The target is the 8-oxo-dGTP pyrophosphatase MutT (NUDIX family) from Actinomycetes.

Target sequence: MGSCAHGAAGPAGERLLGRQEFLATLPRRRLAAGALVRDEQGRFCLVEPTYKPRWILPGGTVETGESPREACAREIVEELGVALPVGRLLVLDPVAPDPPVDPHGALILAYDGGVWDGATIARFRLPGDELRSFRFVDVDEATGLLDAVNHRRVVAALDALRTGTVAELG

Starting minibinder sequence: SKEFFANLSEEELKILMKTARKALAGDISSEMKRKVIEILFEAYPALKKKKGNKKKVKKLRKLIKKILYN

Co-folded model of the target and the binder:
């Protein structure tokens, strides 16, 4: 008759590996977070990328170990060169998969980036290899700068600000 | 080729990335944009496989993440 014995690395290590392998089979979406940063006239900041024909909110992809709010704060520093407090969530925007280029899609979040005076905005510094310029615009000006997806997201974010709600798109 | 991408110098990678940014910002077809993006997706894992490419991988990863932020 054999005895039932387990080594220290066997059962615990196998459970961790099995769990990791199972989790890797689950559907995934990347997370990204942008900010609706406004001036005192109620205009919002758009940035002009060097790698896209259209403008976009300041923001970017959430990294491993970050919350979307932490990613938003980090991207504001990276893209605008200043640390701005990140306010409440305004928009949840699921972006559908587009195979073969984007097989998983995304969940894009937009946060309140606050209202800032000219002295603060004058301190903005962009990474020139990634962003050409920034502009504070109203909705009418934004229509010529944004693609349809981002225009819808920004309009929803502005509505969420006005109504004290969170817009769930999709 | 994958071996070609794995052996890119820093300057060659900089040129690849600059060329990709200009193409993606320009007035090209959606199909051509997808082909440019596919080149970057081929280059990334090839660079990542070869040790000594950590800085190059970080730079290319940053660009790809920005392109994917929609």
């Amino acid at each position: 008759m054999g005895s039932c014995a387990h080594g220290a690395a066997g059962p615990a290590g196998e459970r961790l590996l099995g769990r990791q392998e199972f989790l890797a089979t689950l559907p995934r979406r990347r997370l990204a977070a942008g900010a609706l940063v406004r001036d005192e006239q109620g205009r919002f900041c758009l940035v002009e990328p060097t790698y896209k024909p259209r403008w976009i909110l300041p923001g970017g992809t959430v990294e491993t170990g970050e919350s979307p709010r932490e990613a938003c704060a980090r991207e504001i520093v990276e893209e605008l060169g200043v640390a701005l407090p990140v306010g409440r969530l305004l928009v949840l925007d699921p972006v559908a998969p587009d195979p073969p280029v984007d097989p998983h899609g995304a969940l894009i979040l937009a946060y309140d980036g606050g209202v800032w005076d000219g002295a603060t905005i004058a301190r903005f510094r962009l990474p020139g290899d990634e962003l050409r310029s920034f502009r504070f615009v109203d909705v009418d000006e934004a229509t010529g700068l944004l693609d349809a997806v981002n225009h819808r997201r920004v309009v929803a974010a502005l509505d969420a600000l006005r109504t004290g709600t969170v817009a769930e798109l999709g | 080729s994958k071996e070609f991408f794995a052996n890119l110098s820093e300057e060659e990678l900089k040129i690849l990335m600059k060329t990709a940014r200009k193409a993606l910002a320009g007035d090209i077809s959606s199909e051509m944009k997808r082909k440019v993006i596919e080149i970057l997706f081929e280059a990334y894992p090839a660079l990542k496989k070869k040790k000594g490419n950590k800085k190059k991988v970080k730079k290319l990863r940053k660009l790809i993440k920005k392109i994917l932020y929609n």

All structures and binding outcomes here were computed predictions, and none was measured in an experiment.

The first round made Leu68Lys at the end of binder helix 4, where leucine lay against target Arg30 and formed a backbone hydrogen bond to it. The variant underperformed in silico against the starting design, which remained the template. It could not be placed reliably on the target, perhaps because lysine brought positive charge next to an arginine.

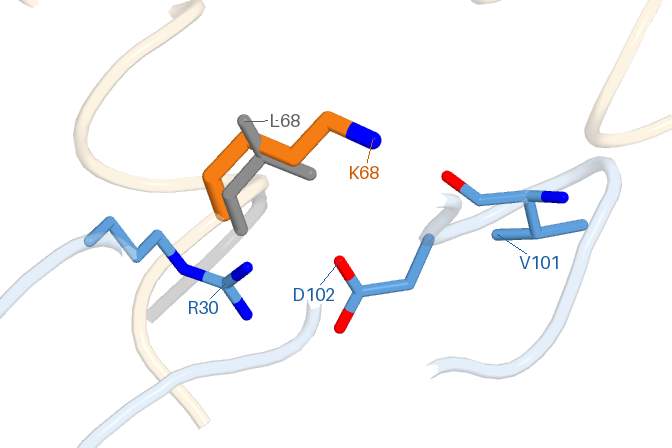
Leu68Lys is shown with the old side chain in gray, the new one in orange, and target Arg30, Val101 and Asp102 in blue. In every panel, a dashed line is a polar contact in that particular model; the description keeps to bonds found in a majority of the models.

Round 2 tried Lys22Val in helix 2, where lysine only grazed target Thr50. The score was essentially unchanged, and the template stayed. Valine was just as peripheral, although binder Lys62 stopped packing against target Glu130.

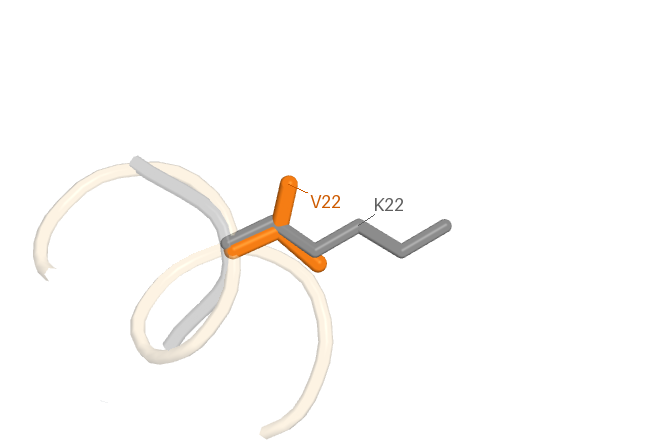
Lys22Val is shown with no target residue near enough to draw.

Round 3 combined Lys66Trp + Ile67Met in helix 4. Both original residues rested on target Tyr51; the lysine also formed salt bridges with Glu75 and Glu79, and the isoleucine a backbone hydrogen bond to Lys52. The pair was far inferior by the score and gave no dependable pose. Losing the charge pairing was a plausible cause, but the two changes were not separated.

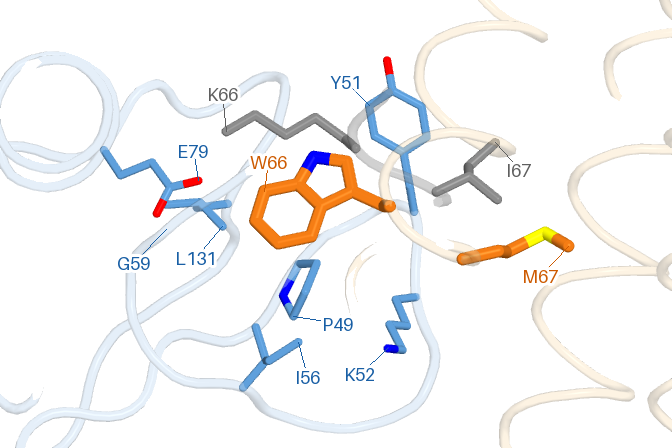
Lys66Trp + Ile67Met is shown with target residues including Tyr51, Lys52 and Glu79.

Round 4 made Leu24Val + Lys62Met. The leucine, in helix 2, touched target Tyr51, while the lysine, in helix 4, formed a salt bridge with target Glu130. This design underperformed heavily in silico, and its placement was uncertain. Valine's shorter reach, methionine's lack of charge, or both may have been responsible.

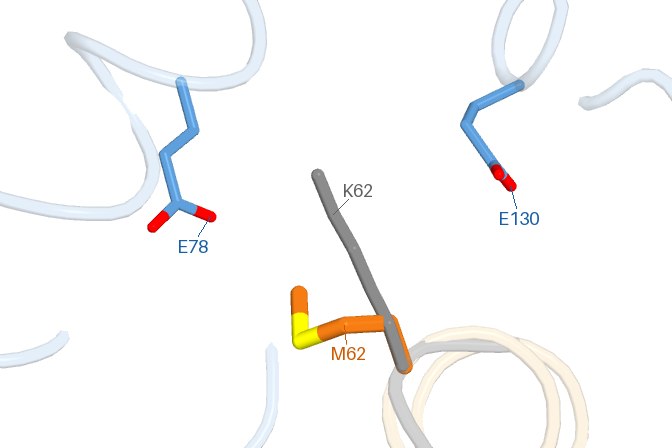
Lys62Met is shown with target Glu78 and Glu130.

Round 5 made Ala25Gly + Lys62Arg, replacing a helix 2 alanine that lay against target Tyr51 and the lysine paired with Glu130. The design was superior by the score and became the template. Arg62 kept the Glu130 bridge and added one to target Glu78, despite approaching the positive Arg74. Gly25 only brushed the target. Elsewhere, binder Arg21 gained a salt bridge to target Asp129, and binder Ile67 eased off Tyr51. Arginine's broad charged group probably suited the acidic patch, though neither change was tested alone.

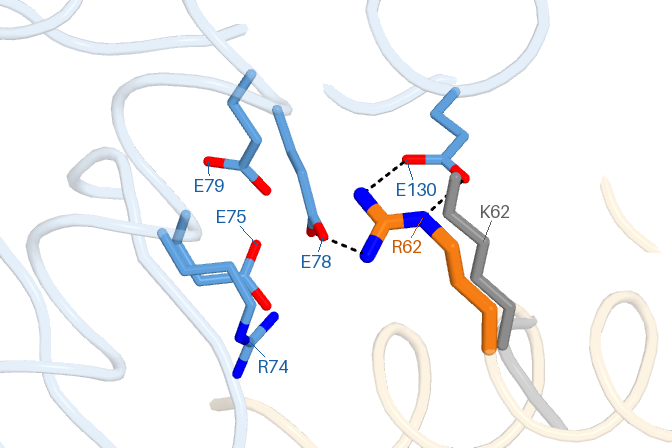
Lys62Arg is shown with target Arg74, Glu75, Glu78, Glu79 and Glu130.

Round 6 tried Arg21Glu + Ile67Phe. The arginine, in helix 2, lay against target Tyr51 and held Asp129 by both its charge and its backbone; the isoleucine lightly touched target Tyr51 and Lys52. The result was far inferior by the score, with no trustworthy pose. Glutamate may have been repelled by Asp129, and phenylalanine may have been too bulky.

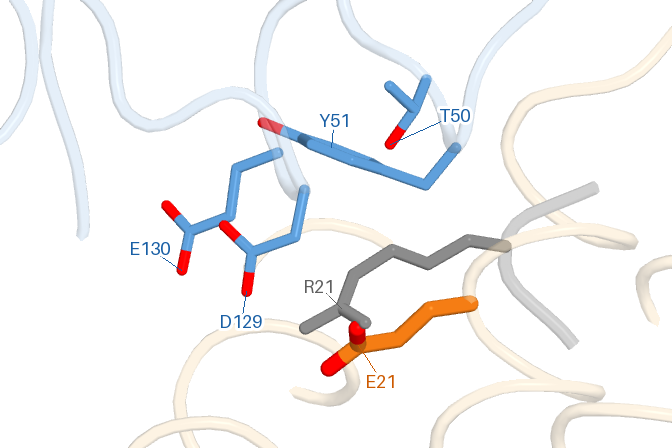
Arg21Glu is laid onto the earlier design's pose, with target Thr50, Tyr51, Asp129 and Glu130.

Round 7 made Tyr69Val in the binder's tail. Tyrosine nestled among target Ala32, Ile56, Gly59 and Gly60, with hydrogen bonds to Lys52 and the Leu57 backbone. The change underperformed in silico. Valine kept Ala32, Gly60 and the backbone bond to Lys52, but apparently was too small to fill the site and had no hydroxyl to offer Leu57. Other binder contacts with target Thr61, Glu63 and Val101 also dropped away.

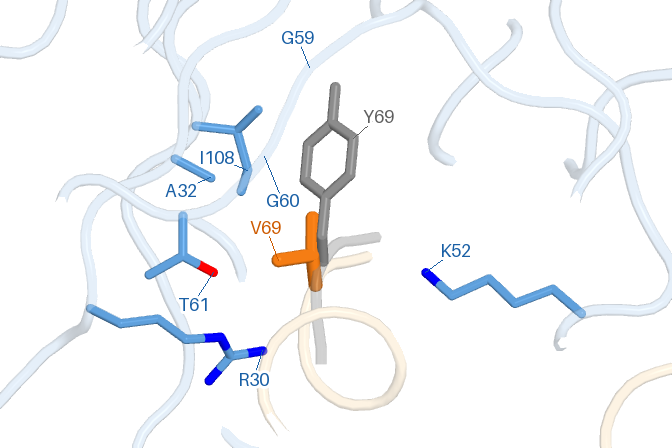
Tyr69Val is shown with target residues including Ala32, Lys52, Gly59 and Gly60.

Round 8 tried Lys65Gln in helix 4, where lysine packed against target Thr61, made a backbone hydrogen bond to it, and formed a salt bridge with Glu63. The variant outperformed the template in silico and replaced it. Glutamine preserved the Thr61 contacts and met Glu63 with a hydrogen bond. A neutral polar group seemed sufficient here, and may have eased repulsion within a very basic helix.

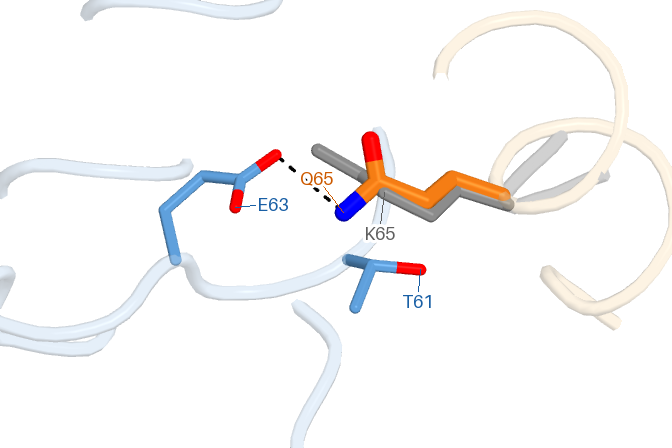
Lys65Gln is shown with target Thr61 and Glu63.

Round 9 made Arg21Gln, where arginine lay against target Tyr51 and Asp129 and bonded to the latter's backbone. It was inferior by the score. Glutamine retained that hydrogen bond and added one to target Thr50, but lost the packing. Arginine's length and charge likely mattered more than the added bond.

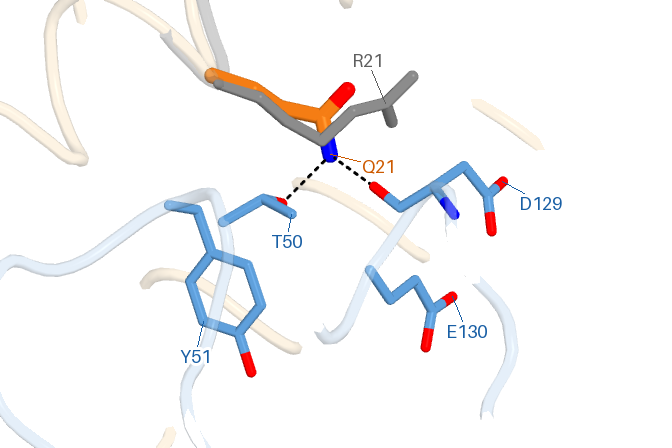
Arg21Gln is shown with target Thr50, Tyr51, Asp129 and Glu130.

Round 10 combined Arg21Gln + Ile67Ala, replacing that same arginine and the isoleucine whose backbone bonded to target Lys52. The pair underperformed by a wide margin in silico. Gln21 behaved much as before, Ala67 scarcely reached the target, and binder Gln65 lost its backbone bond to target Thr61. Since the drop exceeded that of Arg21Gln alone, isoleucine's bulk probably helped seat the end of helix 4.

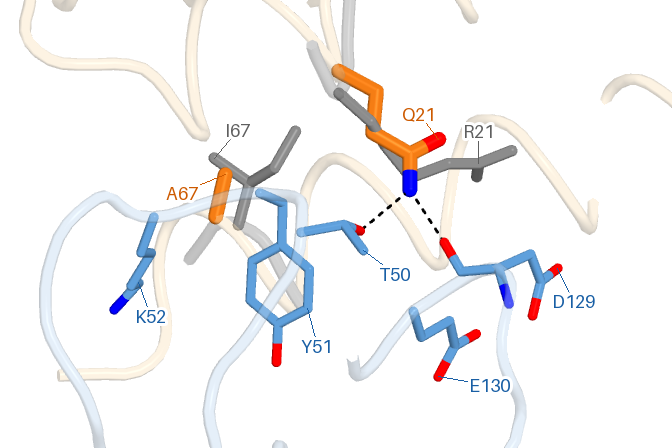
Arg21Gln + Ile67Ala is shown with target Thr50, Tyr51, Lys52, Asp129 and Glu130.

Round 11 tried Lys22Met at the lysine skimming target Thr50. It was about level by the score and was not kept. Methionine made the same faint contact, suggesting, as valine had, that this side chain contributed little.

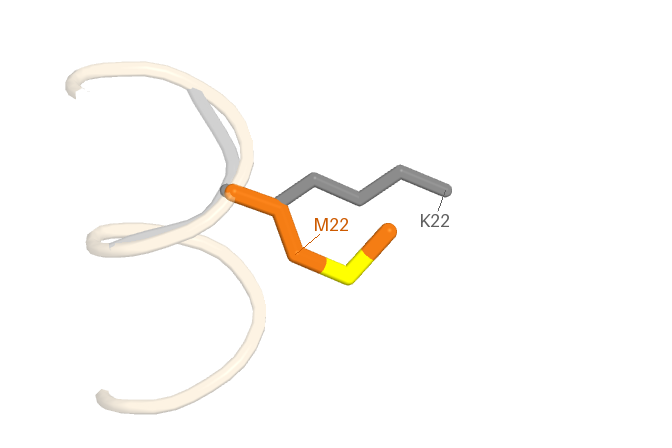
Lys22Met is shown with no target residue within drawing distance.

Round 12 made Lys66Arg. The lysine lay along target Tyr51, bonded to the Gly59 backbone and bridged Glu75 and Glu79. The change proved inferior by the score. Arginine added salt bridges to target Glu78 and Glu130 but gave up the Gly59 bond. The fit of lysine's compact amino group may have counted for more than extra charge pairs.

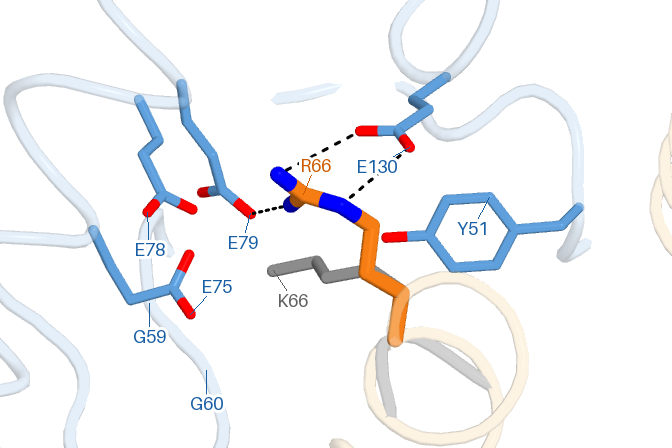
Lys66Arg is shown with target residues including Gly59, Glu75, Glu78, Glu79 and Glu130.

Round 13 tried Leu24Pro + Gly25Gln at the end of helix 2, where leucine rested on target Tyr51 and glycine skirted the target loop from Thr50 to Pro53. The variant underperformed severely in silico and had no reliable placement. Proline may have distorted the helix, or glutamine crowded the loop; their effects could not be told apart.

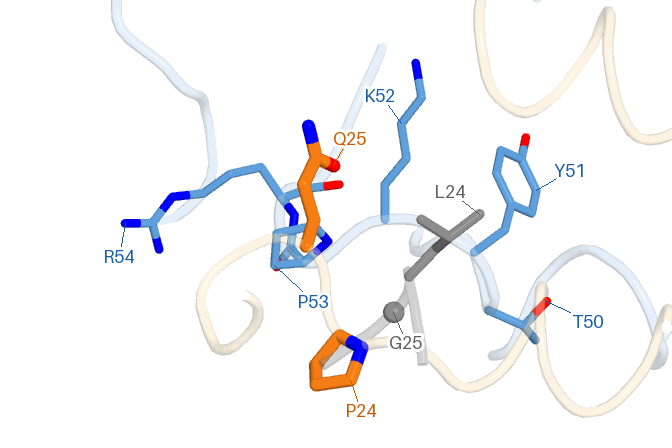
Leu24Pro + Gly25Gln is laid onto the earlier design's pose, with target Thr50 through Arg54.

Round 14 made Lys66Met at the lysine contacting target Tyr51, Gly59, Glu75 and Glu79. The design was inferior by the score. Methionine packed against target Tyr51 and Glu130 but made none of the polar contacts. Together with the arginine result, this suggested that the site favored both lysine's charge and its shape.

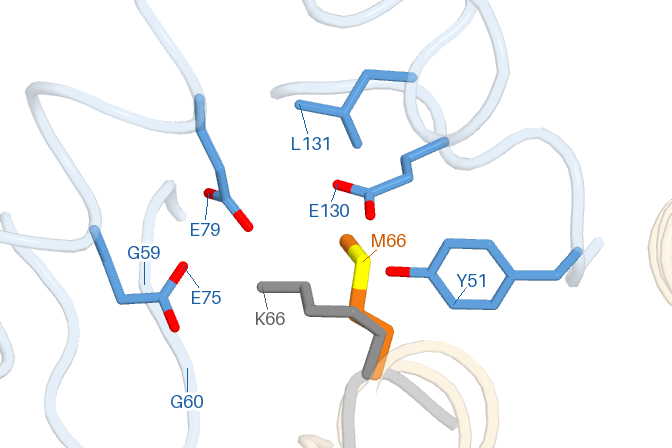
Lys66Met is shown with target residues including Tyr51, Gly59, Glu75, Glu79 and Glu130.

Round 15 tried Asn53Pro in a binder loop, at a residue with no persistent target contact. It underperformed in silico. Proline also stayed clear of the target, so local contacts did not explain the result. Binder Arg21 lost its packing against target Tyr51 and Asp129 while binder Leu63 met Tyr51, possibly reflecting a shift of the helices.

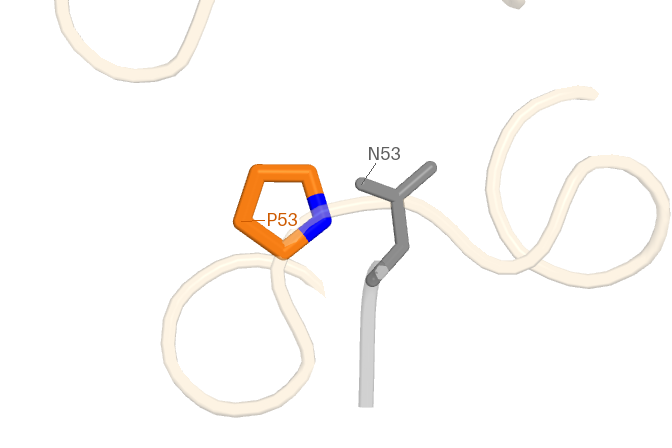
Asn53Pro is shown with no target residue close enough to appear.

Round 16 combined Gly26Ala + Gln65Glu. The loop glycine grazed target Pro53, and the glutamine made hydrogen bonds to target Thr61 and Glu63. The pair roughly matched the template in silico and was not adopted. Ala26 had no lasting contact. Glu65 still lay against Thr61 but sat near the like-charged Glu63, which lost its salt bridge with binder Arg61. The contacts did not explain why this was tolerated.

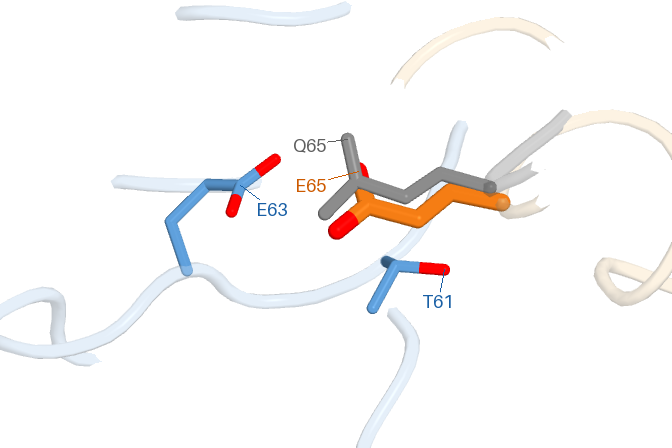
Gln65Glu is shown with target Thr61 and Glu63.

Round 17 made Tyr69Trp, where tyrosine occupied the site formed by target Ala32, Ile56, Gly59 and Gly60. By the score, the variant was inferior. Tryptophan kept those contacts, reached target Ala33, Gly34 and Ile108, and added a bond to the Gly59 backbone, while binder Gln65 lost its backbone bond to Thr61. The larger ring may have introduced strain, though the contacts alone did not account for the decline.

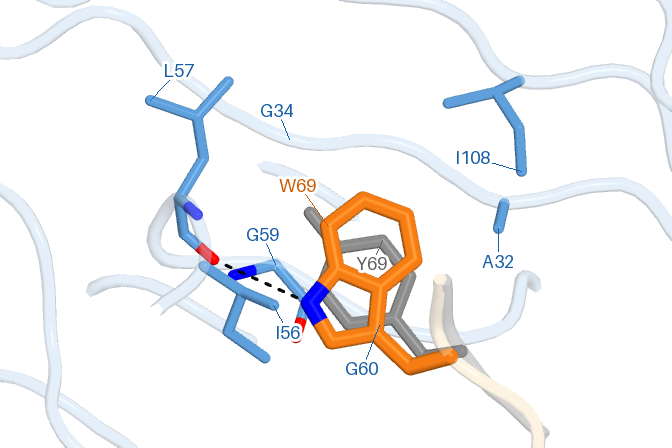
Tyr69Trp is shown with target residues including Ala32, Gly34, Ile56, Leu57 and Ile108.

Round 18 tried Phe41Gln in helix 3, where phenylalanine had no steady contact with the target. It outperformed the template in silico and was kept. Glutamine packed against target Val101 and bonded to its backbone. Binder Glu38 also reached Val101 and binder Leu68 reached target Asp102, although Gln65 lost its backbone bond to Thr61. The amide probably helped anchor this target loop through a hydrogen bond that phenylalanine's ring could not supply.

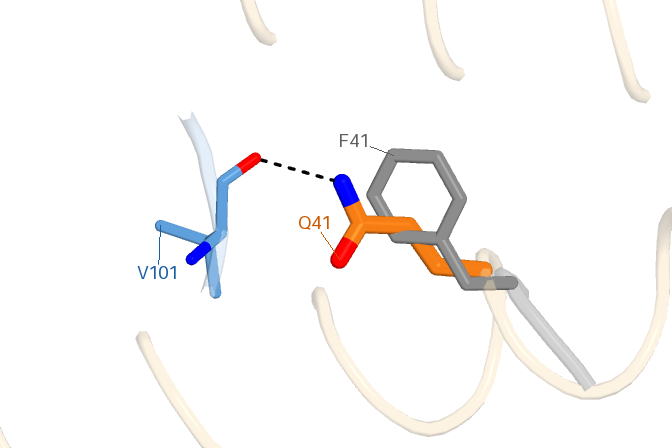
Phe41Gln is shown with target Val101.

That design was the best overall. It carried Ala25Gly + Phe41Gln + Lys62Arg + Lys65Gln, was far superior to the start by the score, and had a confidently predicted interface.

Final sequence: SKEFFANLSEEELKILMKTARKALGGDISSEMKRKVIEILQEAYPALKKKKGNKKKVKKLRRLIQKILYN

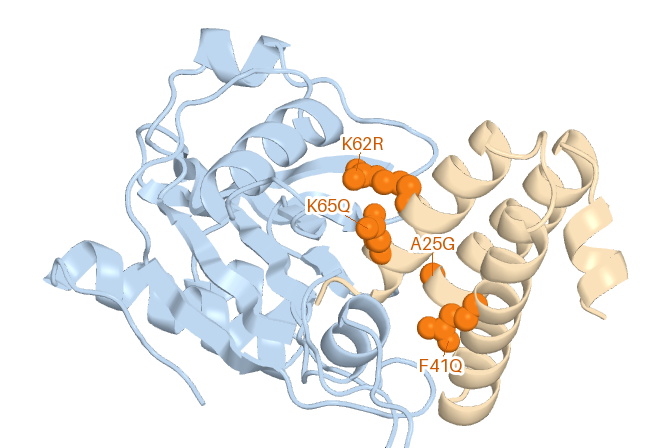
The final complex is shown with the target in pale blue, the binder in pale orange, and side chains that differ from the start as orange spheres.

The predictions favored an interface carried by binder helix 4 and the tail. Lys66 and Arg62 faced the target's acidic patch of Glu75, Glu78, Glu79 and Glu130, with lysine specifically preferred at 66. Tyr69 suited the site around target Ala32 and Ile56 better than a smaller or larger residue did. Hydrophobic Ile67 and Leu68 lay against target Tyr51 and Arg30, respectively, and position 65 did better with glutamine than with lysine. On helix 2, the long, positive Arg21 engaged target Asp129 and joined Leu24 against Tyr51, with a small residue at 25 and freedom at 22. On helix 3, polar Gln41 held the backbone of target Val101.

The predictions disfavored removing positive charge at binder positions 21 or 66, adding it at 68, shrinking 67, and placing proline at 53. Both paired changes that replaced Leu24 also fared poorly. Extra contacts from larger side chains at 66 and 69 did not improve predicted binding.